Antibody Fv Recognition of a Group-Specific Protein from *Jeotgalibacillus salarius*

Target, group-specific protein (possibly one domain of it): MVEVKLNQEYIESEFKKELSKRLDQLEGQTLFWDMNELLRQTCMSVNFLKEHFLYEKDFPKYRVGKKWVFPAKEVSEYLLERIKQYPYE

Starting Fv, VH then VL: VH: EVQLVESGGGLVQPGGSLRLSCAASGFTEPIEDLHWVRQAPGQGLEWVAYIDPEFDFTSYADSVKGRFTISADTSKNTAYLQMNSLRAEDTAVYYCARYNEDIGYRDAGGALAYWGQGTLVTVSS VL: DIQMTQSPSSLSASVGDRVTITCRASQSISKRLAWYQQKPGKAPKLLIYSTSNLQSGVPSRFSGSRSGTDFTLTISSLQPEDFATYYCQQYDYDTDRLTFGQGTKVEIK

The predicted pose of the binder on its target:
Amino acid sequence: MVEVKLNQEYIESEFKKELSKRLDQLEGQTLFWDMNELLRQTCMSVNFLKEHFLYEKDFPKYRVGKKWVFPAKEVSEYLLERIKQYPYE
Amino acid sequence: EVQLVESGGGLVQPGGSLRLSCAASGFTEPIEDLHWVRQAPGQGLEWVAYIDPEFDFTSYADSVKGRFTISADTSKNTAYLQMNSLRAEDTAVYYCARYNEDIGYRDAGGALAYWGQGTLVTVSS
Amino acid sequence: DIQMTQSPSSLSASVGDRVTITCRASQSISKRLAWYQQKPGKAPKLLIYSTSNLQSGVPSRFSGSRSGTDFTLTISSLQPEDFATYYCQQYDYDTDRLTFGQGTKVEIK
Repeated sequence: MVEVKLNQEYIESEFKKELSKRLDQLEGQTLFWDMNELLRQTCMSVNFLKEHFLYEKDFPKYRVGKKWVFPAKEVSEYLLERIKQYPYE
Repeated sequence: EVQLVESGGGLVQPGGSLRLSCAASGFTEPIEDLHWVRQAPGQGLEWVAYIDPEFDFTSYADSVKGRFTISADTSKNTAYLQMNSLRAEDTAVYYCARYNEDIGYRDAGGALAYWGQGTLVTVSS
Repeated sequence: DIQMTQSPSSLSASVGDRVTITCRASQSISKRLAWYQQKPGKAPKLLIYSTSNLQSGVPSRFSGSRSGTDFTLTISSLQPEDFATYYCQQYDYDTDRLTFGQGTKVEIK
């Protein structure tokens, strides 16, 4: 009982430490990316993004005034899912 | 039917400034992706700059980076090249050019189907 | 940057000749290469896009092909109006930059 409870608290403490480290790393990032930030974050060129992702109907982008903004979390999740489905050739 | 017309070229002293215009007409879409390409007298073609107004993106050749600024006014269907700190080696005919929108962006592969007539910029003391 | 080495720099040919011009890319560019014709005092004219696709209005005697990083423009039977300078052009998929070859002048023999 006590030993199991201590191991659970240790695991939770280590998880909270790692989560806090990850959150500190994310605090330097914006919630939305402009085009230049999208390029930096993805390491992709404008033409690569336009050819493969930007014009797909489900790609996360929103018009705010005259500019496109890209929600960082949704784009990251989208790209991970799409890269897993990409043909290997 | 479709047409690109450059203007604004002329004679300027080294260190001077000049703004080129590229007016587009006859296209199905407003001015979108556009390139500037130059050709020094008796020389080959040199890419200068690119703008994608939809995604607010610009890129420049290393030879002009920091001195030239490409911009667009989609309401006037016109692109611009602001050239500052001009040098003798910037002497060239300047063309604006676009891909063929009927082929589509992906299939065009960076090919420039439409070109203006060019405008001459001479940088001389 | 990707360098395009165009060869020859000039050639002399007669009407009816088969003419071949080559561009070699310093690294892979897939099929994203175009060919242009330019006459003195005129803007370049697109002939071939994406390696082998003929631009609308361009005569079928023009063709393009690729072997690895070597790209070839062929004129199967040279005509009087084909005496011009020819340029290849690639776009760098990774950097969104364009690069032209140095040009090939085709002259009457």

Binder residues are labeled VH or VL and numbered sequentially along each chain; residues without a chain label belong to the target. The structures here are computed models, and the effects on binding are predictions that no experiment has tested.

The site combines a helical face (M35, N36, L39 and V46 to E51) with strand and loop residues, including S45, L54, Y55, R63, K67, W68 and F70. It offers a lysine, K50, amid aromatic and greasy surface, with polar S45 and N47 to one side. In the starting model, VH D33 and VH D52 form salt bridges with K50, and VH Y50 hydrogen-bonds to it. VH F55 covers M35, K50, L54, Y55, W68 and F70, while VH F57 rests on L39 and V46. VH Y105 and VH R106 reach N47, K50, E51 and E56. From the light chain, VL Y91, VL Y93 and VL D96 line the stretch from S45 to E51.

Each round mutates the current lead, and only a predicted improvement replaces it.

Round 1. The mutations are VH D33Y, VH F57L and VL Y91P. Computed binding goes down, and the starting design remains the current lead. There, VH D33 pairs with K50, VH F57 packs against L39 and V46, and VL Y91 lies on N47. The mutant's pose is too uncertain to show what replaces these contacts. Tyrosine carries no negative charge, so the loss of the VH D33 salt bridge is a likely contributor, though the three changes are not separated.

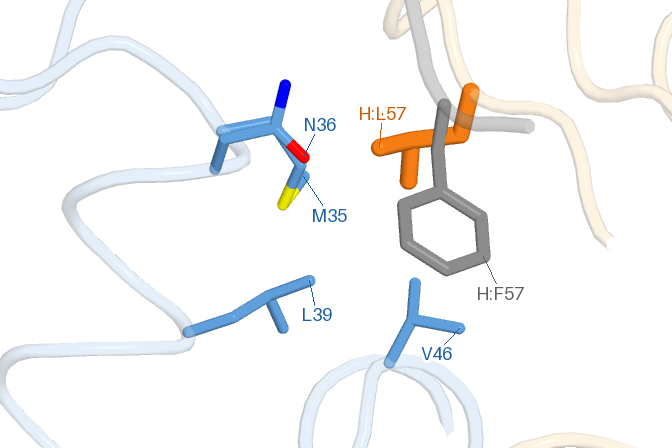
VH F57L, with the old side chain in gray, the new one in orange and target residues M35, N36, L39 and V46 in blue. Throughout, dashed lines are the polar contacts of just the one model drawn; only those that persist from model to model count as bonds in the text.

Round 2. VH E54W is combined with VL Y91Q and VL D96S. The predicted effect is negative, so the lead is unchanged. VH E54 only grazes Y55, R63 and W68, whereas VL Y91 packs on N47. VL D96 touches S45 and hydrogen-bonds to N47 and to the backbone of V46 and N47. No reliable mutant pose is available for comparison. Glutamine lacks the aromatic ring of VL Y91, which may matter, but the blame cannot be assigned.

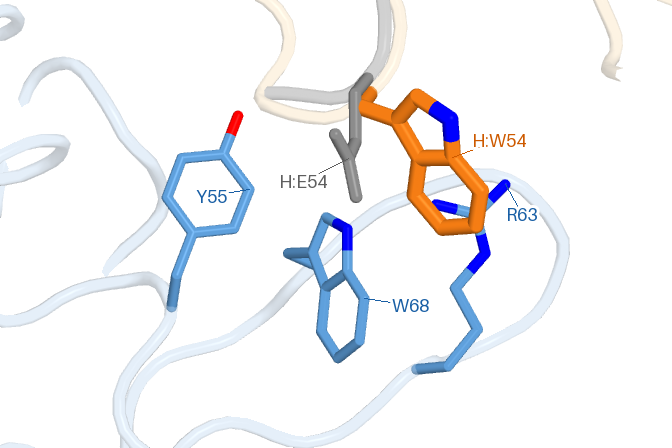
VH E54W, shown with target residues Y55, R63 and W68.

Round 3. This round pairs VH Y105L with VH A108R. Computed binding goes up, and the double mutant becomes the current lead. VH Y105 had hydrogen-bonded to N47 and packed on N47 and K50; VH L105 packs on K50 and E51 instead. Position 108 has no steady target contact before or after, and the salt bridge from VH D56 to K67 disappears. The contacts do not account for the gain. Leucine has no polar group needing a partner, which may make it easier to bury here.

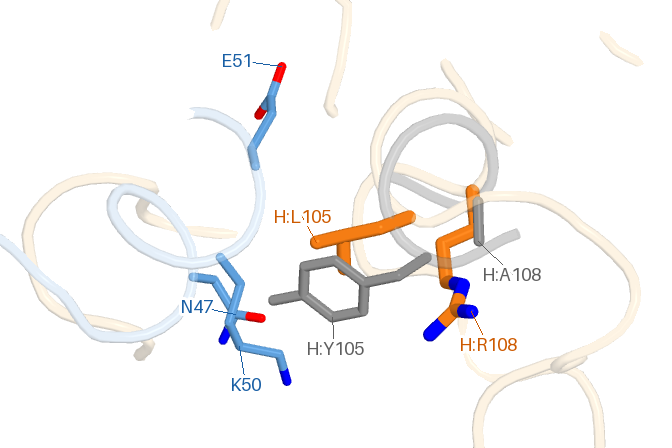
VH Y105L and VH A108R, shown with target residues N47, K50 and E51.

Round 4. VH Y50L, VH F57L and VH R106Y are introduced together. Computed binding goes down sharply; the lead from round 3 stands. In that lead, VH Y50 hydrogen-bonds to N47, VH F57 covers L39 and V46, and VH R106 lies against E51. The model gives no dependable view of the new side chains. Leucine cannot hydrogen-bond through its side chain, so the link from position 50 to N47 is probably lost, but this need not explain the whole drop.

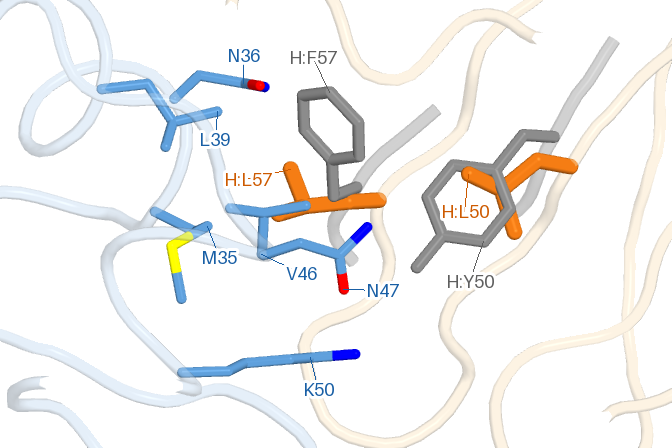
VH F57L and VH Y50L, shown with target residues M35, N36, L39, V46, N47 and K50.

Round 5. The changes are VH F57W, VL Y93F and VL T95H. The predicted effect is negative, and the lead does not change. VH W57 actually spreads further than VH F57, adding M35 and N36 to L39 and V46. VL F93 keeps its backbone hydrogen bond to S45 and gains packing on N47, but loses the side-chain hydrogen bonds to E51 and H52. VL H95 gives up a slight touch on S45. Elsewhere, VH E54 exchanges its hydrogen bond to Y55 for bonds to W68, and VH F55 leaves F70. Phenylalanine lacks tyrosine's hydroxyl, a plausible cost at VL 93 that wider packing at VH 57 does not offset.

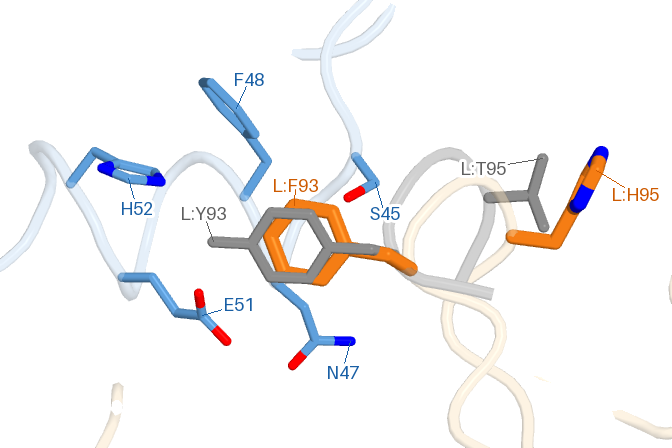
VL Y93F and VL T95H, shown with target residues S45, N47, F48, E51 and H52.

Round 6. VH Y50R is tried with VH D56F. Down goes computed binding, and the lead is retained. VH R50 preserves the hydrogen bond to N47 but sits close to K50. VH F56 packs on R63, K66, K67 and W68, where VH D56 had only lightly touched K66 and K67. VH E54 also gains contacts with Y55 and W68, while VH F55 loses F70 and VL D96 loses its bond to N47. Repulsion between the positive charges of VH R50 and K50 is a reasonable explanation, despite the added packing.

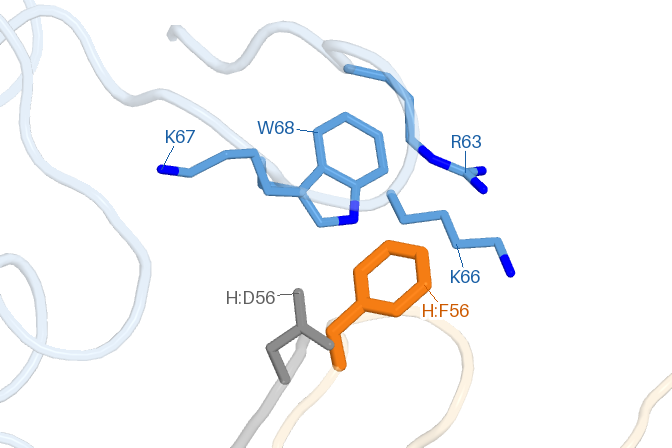
VH D56F, shown with target residues R63, K66, K67 and W68.

Round 7. Here the mutations are VH D52Y, VH F55L and VL T95I. The predicted effect is strongly negative, leaving the lead in place. VH D52 had formed a salt bridge with K50, and VH F55 had covered M35, K50, L54, Y55, W68 and F70; VL T95 had merely brushed S45. The mutant interface cannot be read with confidence. Tyrosine at VH 52 cannot supply the charge that K50 was paired with, which probably hurts, although leucine at VH 55 changes a major contact too.

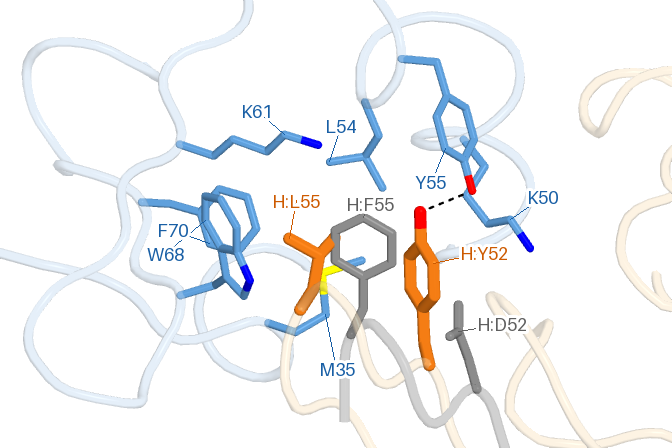
VH F55L and VH D52Y, shown with target residues M35, K50, L54, Y55, K61, W68 and F70.

Round 8. VH R106Y, VL Y93F and VL D94S are combined. Computed binding goes down, so the lead persists. VH Y106 still packs on E51, and VL S94 touches S45 as lightly as VL D94 did. VL F93 retains its backbone bond to S45 and its packing on F48, but loses all its contacts with E51 and its hydrogen bond to H52. VL Y91 also comes away from N47. As in round 5, the missing hydroxyl at VL 93 may contribute, but other mutations accompany it both times.

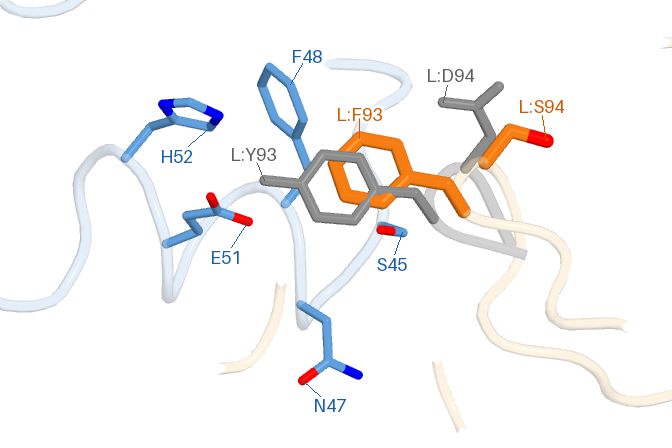
VL Y93F and VL D94S, shown with target residues S45, N47, F48, E51 and H52.

Round 9. VH Y50I is joined by VH F55E. The predicted effect is negative and large, and the lead is kept. VH Y50 had hydrogen-bonded to N47, while VH F55 had filled the patch made by M35, K50, L54, Y55, W68 and F70. The replacement contacts are unresolved. Glutamate is charged and has no ring, so it is probably a poor substitute on a mostly nonpolar, aromatic surface, even with K50 nearby.

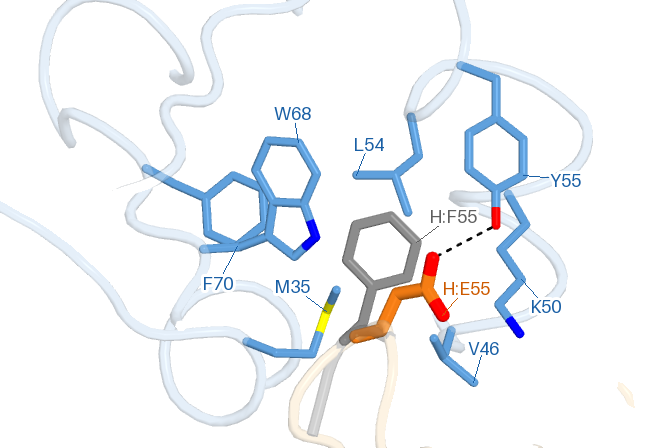
VH F55E, shown with target residues M35, V46, K50, L54, Y55, W68 and F70.

Round 10. The three mutations are VH F57Y, VH G104P and VL D96G. Computed binding goes up, and this version becomes the current lead. VH Y57 keeps the packing on L39 and V46, and position 104 makes no steady target contact in either form. VL D96 had bonded to S45, V46 and N47; VL G96 barely meets N47. Meanwhile, VL Y93 shifts its backbone bond from S45 to N47, and its side chain bonds to the N47 backbone and packs there. VH Y50 and VL Y91 lose their contacts with N47. Glycine has no side chain, which may leave N47 freer for VL Y93, but the gain cannot be credited to one mutation.

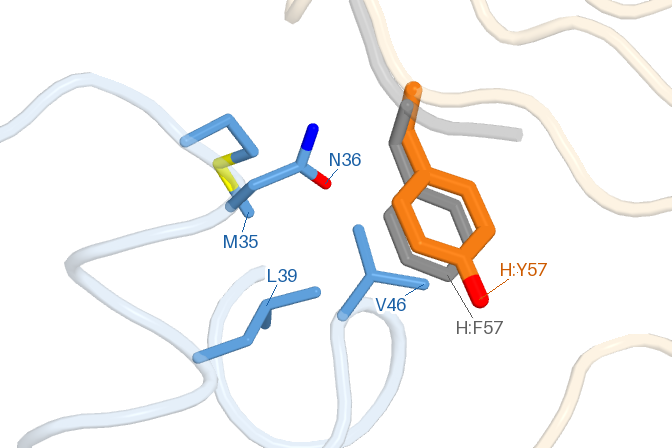
VH F57Y, shown with target residues M35, N36, L39 and V46.

Round 11. VH Y57I, VH L105Y and VL D94S are made together. Computed binding goes down by a large margin; the round 10 lead remains. VH I57 packs on M35 and V46 but gives up L39. VH Y105 hydrogen-bonds to N47 and packs on K50, E51 and Y55, while VL S94 weakens the packing on S45. New salt bridges join VH R106 to E56 and VL R32 to E51, and VH Y50 bonds to K50. Against these, VH E54 loses its bond to Y55, and VL Y93 loses its bonds to the backbone of N47 and F48. This mixture of gains and losses does not explain so large a fall.

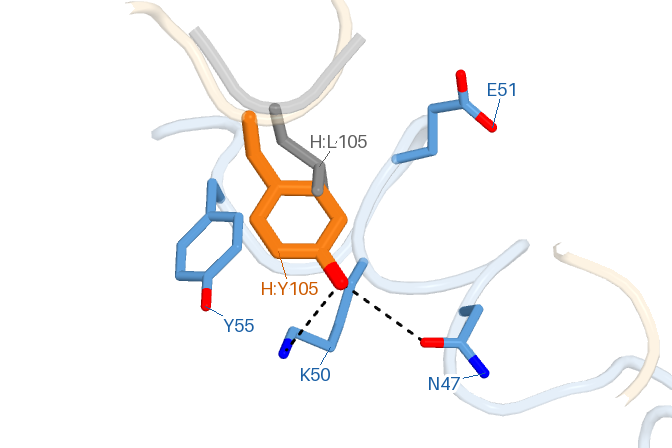
VH L105Y, with the old binder laid onto the new pose and target residues N47, K50, E51 and Y55 drawn.

Round 12. VH F55E returns, now with VL Y91L and VL Y93S. The predicted effect is again strongly negative, and the lead holds. Before mutation, VH F55 covers its broad patch, VL Y91 hydrogen-bonds to N47, and VL Y93 bonds to N47, F48 and E51 while packing on the first two. The altered contacts cannot be modeled reliably. Putting a charge in place of an aromatic ring at VH 55 is again a likely cost, yet both light-chain tyrosines are lost as well.

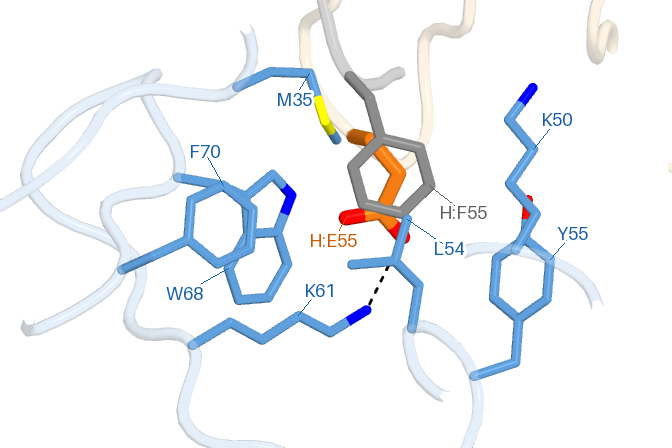
VH F55E, shown with target residues M35, K50, L54, Y55, K61, W68 and F70.

Round 13. VH F55I, VH L105Q and VL Y93S form this set. Computed binding goes down heavily, with no change of lead. The contacts at stake are the VH F55 patch, VH L105 packing on N47, K50 and E51, and the VL Y93 network around N47, F48 and E51. Their replacements have no trustworthy placement. Isoleucine is nonpolar but not aromatic, so greasiness alone may not suffice at VH 55; the other two mutations keep that inference tentative.

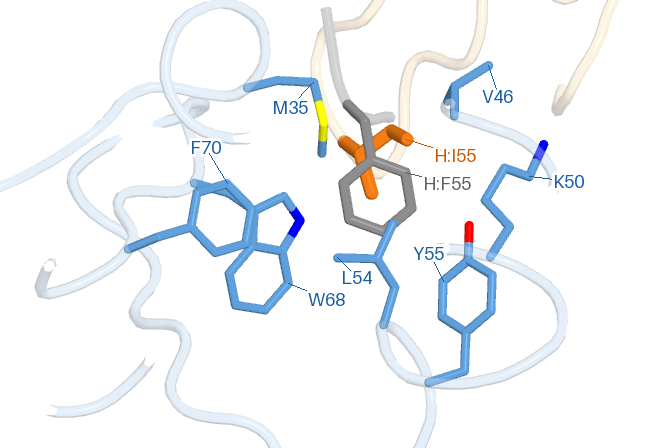
VH F55I, shown with target residues M35, V46, K50, L54, Y55, W68 and F70.

Round 14. The mutations are VH D33E, VH F55W and VL G96T. The predicted effect is positive, and the triple mutant becomes the current lead. VH E33 maintains the salt bridge with K50. VH W55 keeps every contact of VH F55 and adds packing on K61 and a hydrogen bond to Y55. VL T96 only skims V46 and N47. Nearby, VH E54 packs on Y55 and gains a backbone bond to W68, and the VH D56 side chain bonds to the W68 backbone; VL Y93 loses its bond to the F48 backbone. Tryptophan's larger, partly polar ring system fits the added contacts, although its effect is not isolated.

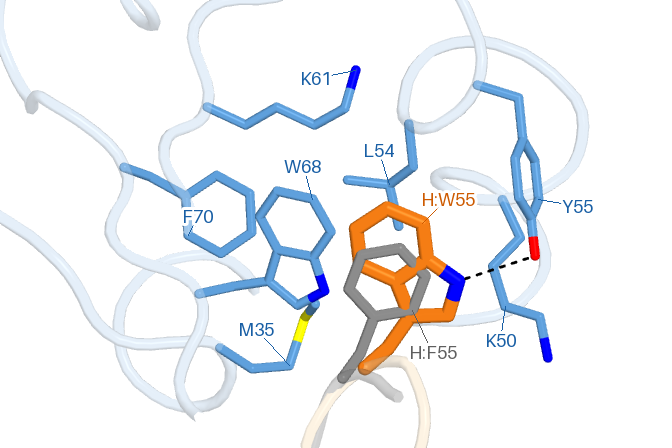
VH F55W, shown with target residues M35, K50, L54, Y55, K61, W68 and F70.

Round 15. VH E54L, VH W55F and VH L105Y are applied. Computed binding goes down greatly, and the round 14 lead stays. VH L54 packs on W68 but loses the hydrogen bonds to Y55 and W68 and the packing on Y55. VH F55 no longer reaches K61 or F70, nor bonds to Y55. VH Y105 bonds to N47 but leaves E51. VH Y50 gains a bond to K50, while VH D56 loses W68 and VL D94 loses S45. Leucine and phenylalanine have nonpolar side chains, so neither can restore the lost side-chain bonds to Y55, a probable part of the decline.

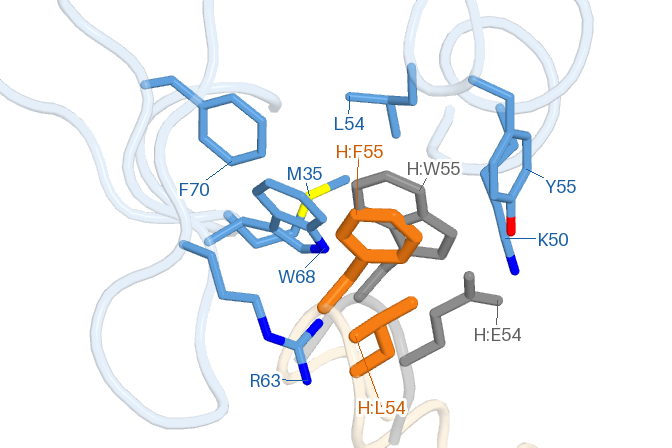
VH W55F and VH E54L, shown with target residues M35, K50, L54, Y55, R63, W68 and F70.

Round 16. The set is VH D52Y, VH E54Q and VL T96D. The predicted effect is severely negative, and the lead is not replaced. VH D52 had held its salt bridge with K50, VH E54 had engaged Y55 and W68, and VL T96 had only skimmed V46 and N47. The new arrangement is too uncertain to interpret. Losing the negative charge at VH 52 is a probable factor, as in round 7, but it never changes alone.

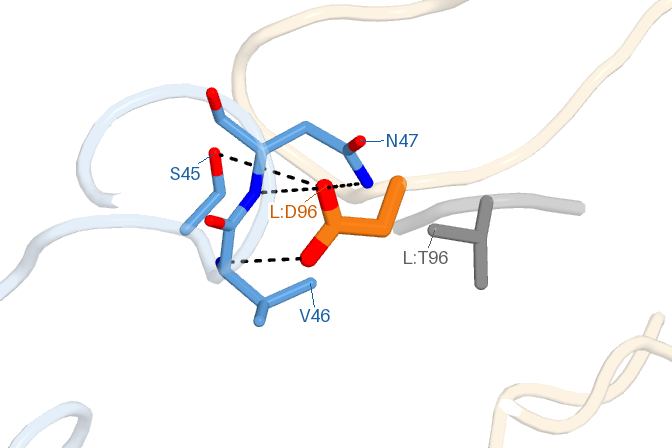
VL T96D, shown with target residues S45, V46 and N47.

The overall best is the round 14 design, whose computed binding is far above that of the start. Its modeled interface carries only moderate confidence.

Final Fv, VH then VL: VH: EVQLVESGGGLVQPGGSLRLSCAASGFTEPIEELHWVRQAPGQGLEWVAYIDPEWDYTSYADSVKGRFTISADTSKNTAYLQMNSLRAEDTAVYYCARYNEDIPLRDRGGALAYWGQGTLVTVSS VL: DIQMTQSPSSLSASVGDRVTITCRASQSISKRLAWYQQKPGKAPKLLIYSTSNLQSGVPSRFSGSRSGTDFTLTISSLQPEDFATYYCQQYDYDTTRLTFGQGTKVEIK

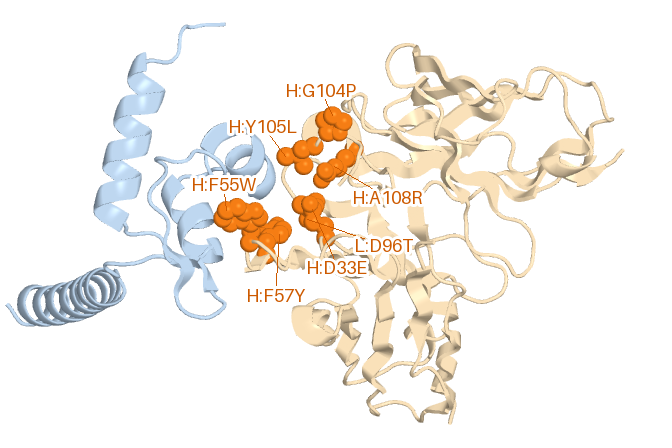
The whole final complex, with the target in pale blue, the binder in pale orange and the side chains that differ from the start as orange spheres.

What this target wants from a binder

The predictions favor acids facing K50: aspartate or glutamate at VH 33, and aspartate at VH 52. They also favor a broad aromatic side chain at VH 55, with tryptophan in the best design. Glutamate, leucine and isoleucine there all accompany large predicted losses, as does the return from tryptophan to phenylalanine. Beside it, glutamate at VH 54 is worth keeping for Y55 and W68; tryptophan, leucine and glutamine all appear in losing sets.

At VH 57, tyrosine or phenylalanine suits L39 and V46 better than the leucine, isoleucine or tryptophan sets. Leucine is favored at VH 105, even though tyrosine can bond to N47. On the light chain, tyrosines at VL 91 and VL 93 are the safer choice, the latter serving N47, F48 and E51. VL 96 is more permissive: glycine and threonine both occur in improved designs.

The main things to avoid are a positive charge at VH 50 near K50, loss of the acids that pair with K50, and a charged or small side chain at VH 55. VH P104 and VH R108 belong to the best design but make no steady target contact, so their value is unexplained. Because every round combines mutations, these remain preferences drawn from patterns, not measured effects of single residues.